# Reading a nanobody interface with an NfeD-like domain

An arginine in a surface loop is the most distinctive residue of this site on the NfeD-like C-terminal domain-containing protein from Actinomycetes. Nearby lie loop prolines and strands bearing a glutamate and several hydrophobic side chains. The binder is a nanobody (VHH). All structures and binding effects described here are computed, and none is measured.

Target sequence: MSDEAVIGCVGVLVIGTRGAAGPGEVLVRVRGGSETFLAWSPEPLPAGATVLVIESRGTRQVDVSAWHDPVDL

Starting nanobody: EVKLVESGGGLVQPGGSLRLSCAASGFTLFDSMLGWYRQTPGKQRDLVADIMRSGILYYGDSVKGRFTISRDNTKNTVYLQMNSLKPEDTAVYYCARDRVTARGRELYWGQGTQVTVSS

Computed backbone of the complex, before any changes:
Amino acid sequence: MSDEAVIGCVGVLVIGTRGAAGPGEVLVRVRGGSETFLAWSPEPLPAGATVLVIESRGTRQVDVSAWHDPVDL
Amino acid sequence: EVKLVESGGGLVQPGGSLRLSCAASGFTLFDSMLGWYRQTPGKQRDLVADIMRSGILYYGDSVKGRFTISRDNTKNTVYLQMNSLKPEDTAVYYCARDRVTARGRELYWGQGTQVTVSS
């Protein structure tokens, strides 16, 4: 079952994603703390990037996208 | 200098087991993805298994339940235990270090070790 509570949470990549070649590792602020997940994205995203969780695959795997603070446009 | 040396490949019957080792030097495992890939002739290298810095494991669907990745940080070595081997597992297996940074992808491969599953 997917983890719906993590959808919409912000995290930081500890290990960059590799696009189709493989996942990275993201630390997500969720449930009042921080939790680590495998992170997938269509394009590689580097370690240190701030990301938004857009979907949960379950089993501690999430899809992420690059996230920018809207205030800094 | 980054070096990755695979060992443990060979010829095995269907249903058999092999254990691959990848000895790493020139970097520590904690800041990189180190995993196993495999390649058949004419195809791209496919991700077989990864172990994350946190200890979270990833397996490709075709090997899940049959293969186990592990690491020994004191030996700077990653292992792939392969059980219930099938002919479709026949490939050259590569250990790889794959880092994605703001400057780009830093990708290093070992020499590869042949695994052949045939009766």

Residues are numbered sequentially along each chain, not by an antibody scheme. Each step alters the template, meaning the best design so far, and is compared with it. Changes are always in the nanobody, whose binding loops are CDR1, CDR2 and CDR3.

## Step 1

What does Tyr58→Leu in CDR2 do?

Prediction: Binding is expected to fall sharply, and the template stays. Tyr58 rests against the target's Pro23, Leu38 and Trp40, whereas the leucine variant cannot be placed reliably. Leucine is hydrophobic too, but probably cannot cover this patch as a broad, flat ring does.

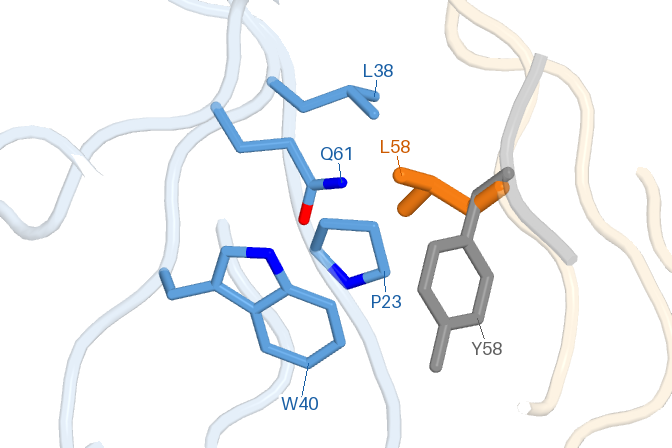
Tyr58→Leu laid onto the template's pose, with the old side chain gray, the new one orange, and target Pro23, Leu38, Trp40 and Gln61 blue. Only one of the repeated predictions is pictured each time, with dashes for its possible hydrogen bonds; the text goes by what most predictions agree on, which may be fewer bonds.

## Step 2

How does Met33→Trp/Met52→Leu, spanning CDR1 and CDR2, fare?

Prediction: The pair underperforms in silico and is dropped. Met33 touches target Ile15 and Arg18, while Met52 lies across Pro23, Gly24, Glu25 and Leu38. The variant has no dependable pose. Flexible methionines may fit where a bulky ring or branched chain cannot, though either change could be responsible.

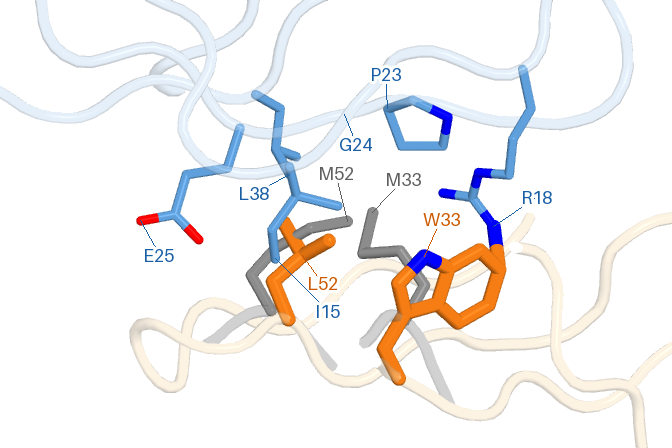
Met33→Trp/Met52→Leu beside target Ile15, Arg18, Pro23, Gly24, Glu25 and Leu38.

## Step 3

What follows from Asp50→Met in CDR2?

Prediction: Predicted affinity is much lower, so aspartate stays. Asp50 forms a salt bridge with target Arg18, which also hydrogen-bonds to the nanobody's framework Tyr37. With methionine, no convincing pose emerges, plausibly because an uncharged side chain cannot balance the arginine's positive charge.

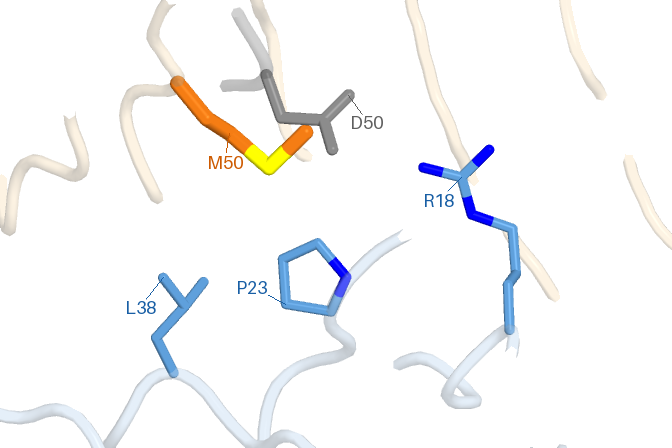
Asp50→Met with target Arg18, Pro23 and Leu38.

## Step 4

How does Tyr58→Met compare with the template?

Prediction: It is predicted to destabilize the complex greatly and is set aside. The tyrosine's packing against target Pro23, Leu38 and Trp40 gives way to an uncertain placement. Since flexible methionine fares poorly as leucine does, hydrophobicity alone seems insufficient here.

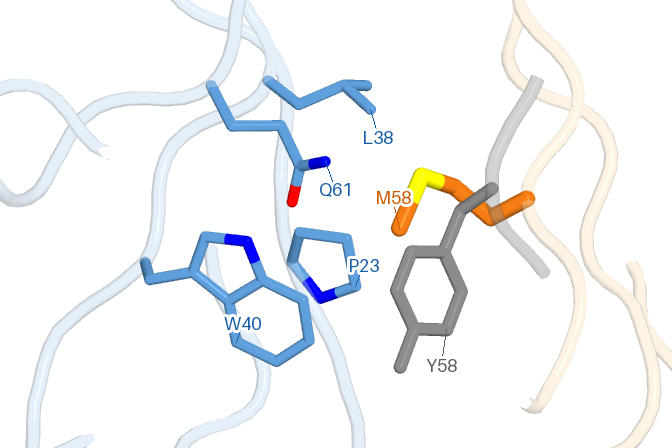
Tyr58→Met near target Pro23, Leu38, Trp40 and Gln61.

## Step 5

What is the effect of Ile56→Phe/Arg105→Val, in CDR2 and CDR3?

Prediction: Predicted binding is reduced, and neither change is kept. Ile56 sits against the target strand at Thr36, Phe37 and Leu38, while Arg105 only grazes Ala21. The variant's position is unresolved. A rigid phenyl ring might crowd the strand, but losing the arginine could also contribute.

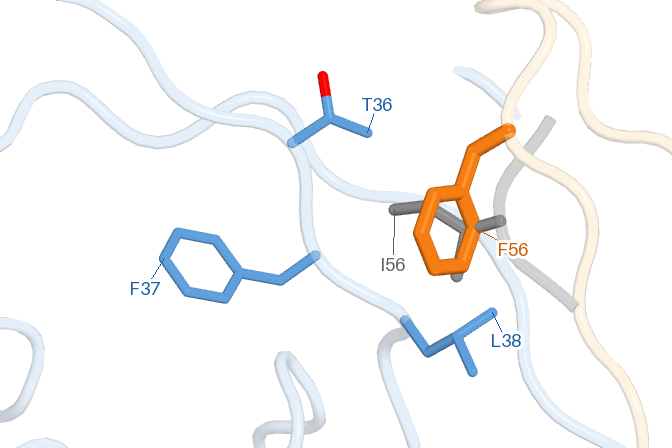
Ile56→Phe alongside target Thr36, Phe37 and Leu38.

## Step 6

What does Val100→Leu in CDR3 do?

Prediction: This change is predicted to boost binding, and the variant becomes the template. Valine contacts target Gly16 and Pro46; leucine instead lies along Pro44, Leu45 and Pro46, keeping the backbone-to-backbone hydrogen bond with Ala47. Its longer reach probably suits this nonpolar loop. Elsewhere, the nanobody's Arg53 loses contact with target Ile15.

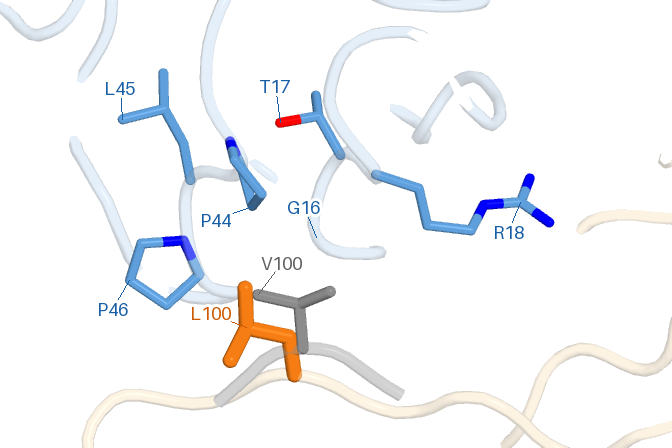
Val100→Leu among target Gly16, Thr17, Arg18, Pro44, Leu45 and Pro46.

## Step 7

With Leu100 in place, how does Tyr58→Met fare?

Prediction: It again underperforms by a wide margin in silico, so tyrosine remains. The ring covers target Pro23, Leu38 and Trp40 in this template too, and without it no reliable pose is found. The new CDR3 packing apparently cannot compensate.

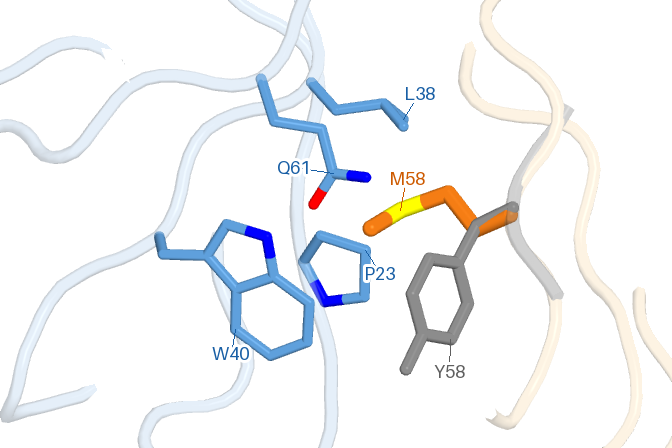
Tyr58→Met overlaid on the template's pose, with target Pro23, Leu38, Trp40 and Gln61.

## Step 8

What happens with Met33→Asp/Met52→Arg?

Prediction: Computed affinity is far lower, and both methionines stay. Met33 meets target Ile15 and Arg18, and Met52 now spans Ile15, Pro23, Gly24, Glu25 and Leu38. The new charges look complementary to Arg18 and Glu25, yet the variant finds no clear placement. Burying charge beside nonpolar groups may cost more than any pairing returns.

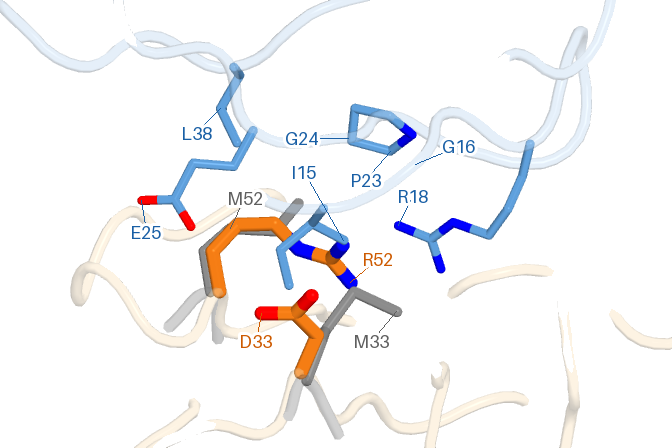
Met33→Asp/Met52→Arg laid onto the template's pose, near target Ile15, Arg18, Pro23, Glu25 and Leu38.

## Step 9

How does the CDR2 pair Met52→Leu/Tyr58→Leu compare?

Prediction: Predicted binding is greatly reduced, leaving the template as it is. Both original residues touch target Pro23 and Leu38, with Met52 extending to Ile15 and Tyr58 to Trp40. The variant lacks a trustworthy pose. Given step 1, the tyrosine's loss could suffice, so the effect of Leu52 remains unknown.

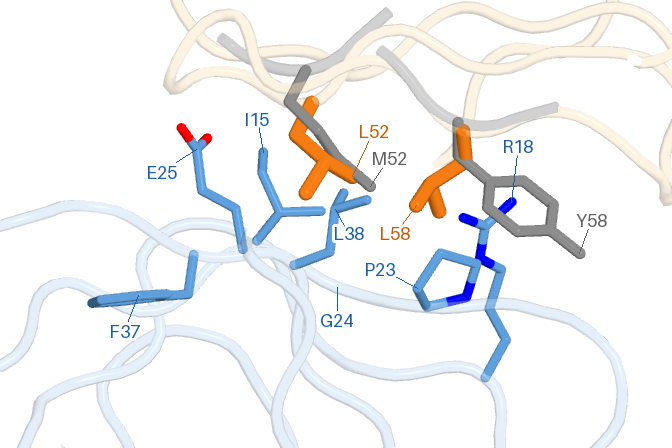
Met52→Leu/Tyr58→Leu overlaid on the template's pose, near target Ile15, Pro23, Glu25, Phe37 and Leu38.

## Step 10

What results from Asp98→Asn/Leu100→Trp in CDR3?

Prediction: Together they are predicted to diminish binding severely and are discarded. Asp98 lies against target Arg18, and Leu100 against Pro44, Leu45 and Pro46; the new contacts cannot be established. Asparagine removes a negative charge near the arginine, and tryptophan may be too large for the loop, but these effects are not separated.

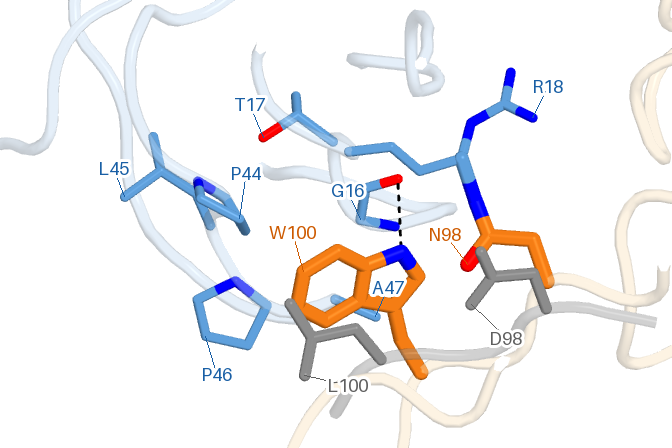
Asp98→Asn/Leu100→Trp with target Gly16 to Arg18 and Pro44 to Ala47.

## Step 11

What does Ile56→Tyr/Leu100→Tyr do?

Prediction: The modelled complex is strongly destabilized, and the template holds. Ile56 meets the target strand around Thr36 and Leu38, and Leu100 the loop around Pro46. With tyrosines there, the nanobody has no settled pose. As in steps 5 and 10, aromatic bulk may fit poorly, although no ring is tested alone at either position.

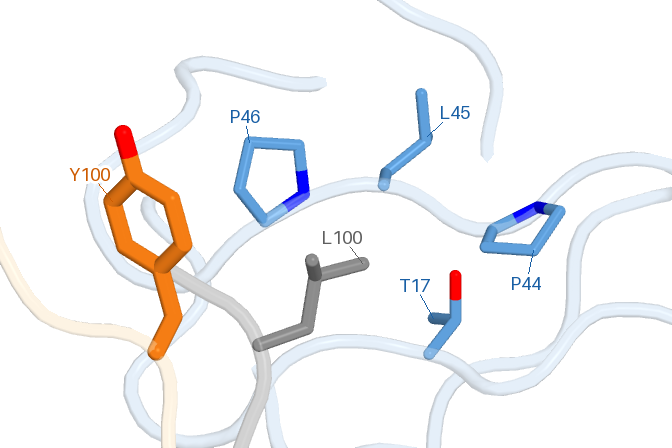
Leu100→Tyr laid onto the template's pose, beside target Thr17, Pro44, Leu45 and Pro46.

## Step 12

How does Ser54→Thr in CDR2 fare?

Prediction: Predicted affinity drops steeply, so serine is retained. Ser54 makes both backbone and side-chain hydrogen bonds to target Glu25. Threonine keeps a hydroxyl, yet the variant cannot be positioned with confidence. Its extra methyl group may crowd the contact or bend the loop away from the geometry those bonds need.

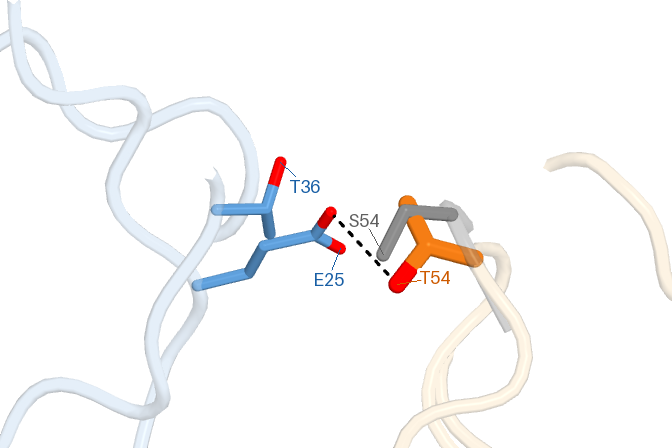
Ser54→Thr next to target Glu25 and Thr36.

## Step 13

What is the effect of Ile56→Leu/Leu100→Gly?

Prediction: This variant underperforms in silico and is not carried forward. Leu56 touches target Thr36, Phe37 and Leu38 just as isoleucine does. Gly100, however, only brushes Gly16 and Ala47, losing the packing along Pro44 to Pro46 and the backbone hydrogen bond, which makes it the likelier cause.

Elsewhere, the nanobody's Arg53 loses target Val14 and its Asp98 loses target Arg18. Its Arg105 now presses against Arg18, bringing like charges together.

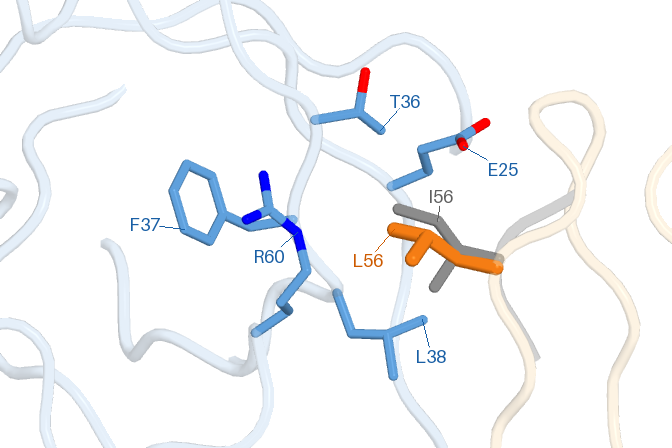
Ile56→Leu with target Glu25, Thr36, Phe37, Leu38 and Arg60.

## Step 14

What happens with Arg53→Ser/Leu57→Glu in CDR2?

Prediction: Predicted binding is improved, and both changes enter the template. Arg53 touches target Val14 and makes a backbone hydrogen bond to Glu25; Ser53 gives up Val14 and hydrogen-bonds to Glu25 through its side chain. Position 57 merely skims target Leu38 before and after. A compact hydroxyl may suit the glutamate, but neither change is tested alone.

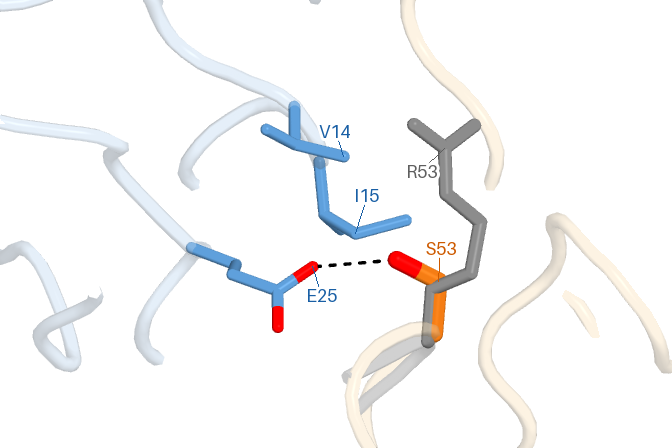
Arg53→Ser near target Val14, Ile15 and Glu25.

## Step 15

How does Met52→Glu/Asp98→Gln compare with the template?

Prediction: A large loss of binding is predicted, and the pair is dropped. Met52 covers a target patch that includes Ile15, Pro23, Glu25 and Leu38, while Asp98 adjoins Arg18. No credible pose emerges for the variant. Glu52 might be repelled by target Glu25, and Gln98 offers the arginine no countercharge.

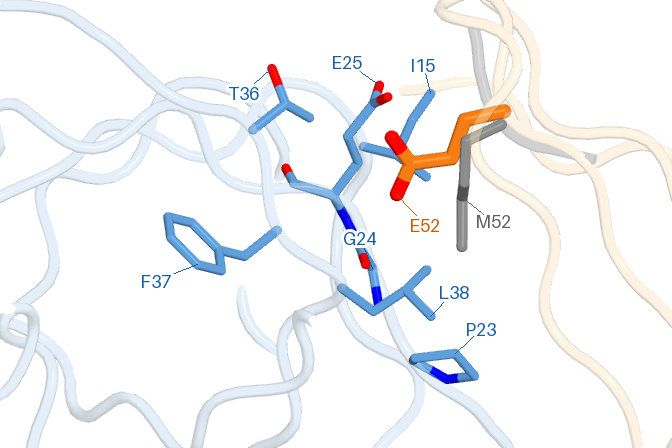
Met52→Glu overlaid on the template's pose, among target Ile15, Pro23 to Glu25 and Thr36 to Leu38.

## Step 16

What follows from Tyr58→Thr/Thr101→Pro, in CDR2 and CDR3?

Prediction: The pair is predicted to destabilize the complex severely, so the template stands. Tyr58 covers target Pro23, Leu38 and Trp40, whereas Thr101 hardly reaches Pro46 and Ala47. The variant's placement is uncertain. Losing the ring is consistent with the other results at position 58, though proline could also strain CDR3.

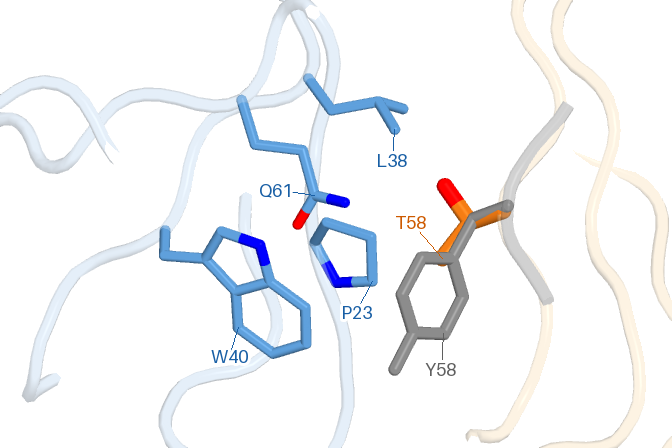
Tyr58→Thr laid onto the template's pose, with target Pro23, Leu38, Trp40 and Gln61.

## Step 17

What does Phe30→Ser/Ile56→Leu, in CDR1 and CDR2, do?

Prediction: It outperforms the template in silico, and both changes are kept. In this template Ile56 touches target Thr36 and Leu38, and leucine adds Phe37. Position 30 has no persistent target contact with either side chain, so contacts cannot explain any part it plays. Fuller packing along the strand may help, but the gain belongs to the pair.

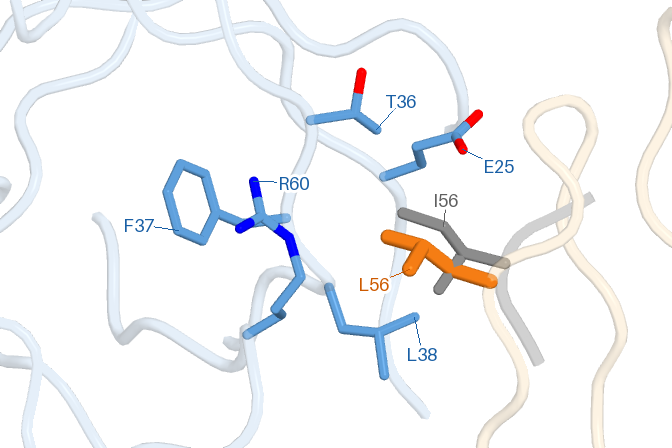
Ile56→Leu beside target Glu25, Thr36, Phe37, Leu38 and Arg60.

## The resulting design

The step 17 variant is the best overall, with predicted binding far better than the starting nanobody's. It carries Phe30→Ser/Arg53→Ser/Ile56→Leu/Leu57→Glu/Val100→Leu, and its interface is modelled with confidence.

Final nanobody: EVKLVESGGGLVQPGGSLRLSCAASGFTLSDSMLGWYRQTPGKQRDLVADIMSSGLEYYGDSVKGRFTISRDNTKNTVYLQMNSLKPEDTAVYYCARDRLTARGRELYWGQGTQVTVSS

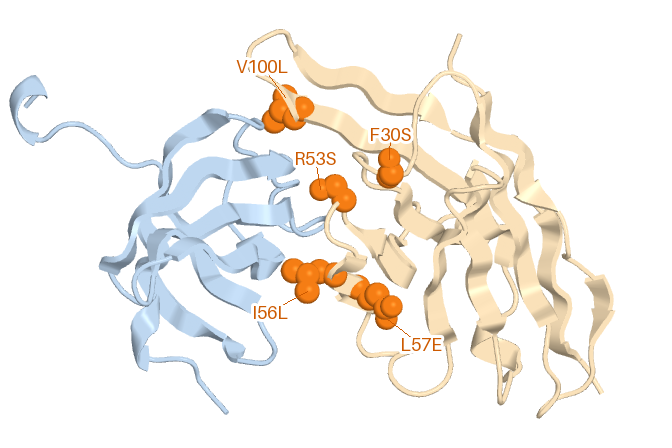
The whole final complex, with the target pale blue, the nanobody pale orange, and side chains that differ from the start as orange spheres.

## What this target wants from a binder

The predictions favor polar partners for the site's charged residues. Target Arg18 is met by a salt bridge from the nanobody's Asp50, a hydrogen bond from Tyr37, and packing from Met33 and Asp98. Target Glu25 is met by small hydroxyl side chains, the serines at 53 and 54.

Around these, the predictions favor closely fitted nonpolar contacts: tyrosine at 58 against target Pro23, Leu38 and Trp40, flexible methionine at 52 between target Ile15 and Leu38, and leucine at 100 along the target's Pro44 to Pro46 loop, with its backbone bonded to Ala47. Leucine at 56 appears to suit the target strand around Phe37.

The clearest things to avoid are replacing Tyr58 with a nonaromatic residue, removing the charge of Asp50, and adding a branch at Ser54. Evidence from paired changes, which is less certain, also argues against charges at 33 and 52, aromatic rings at 33, 56 and 100, neutral amides at 98, and glycine at 100.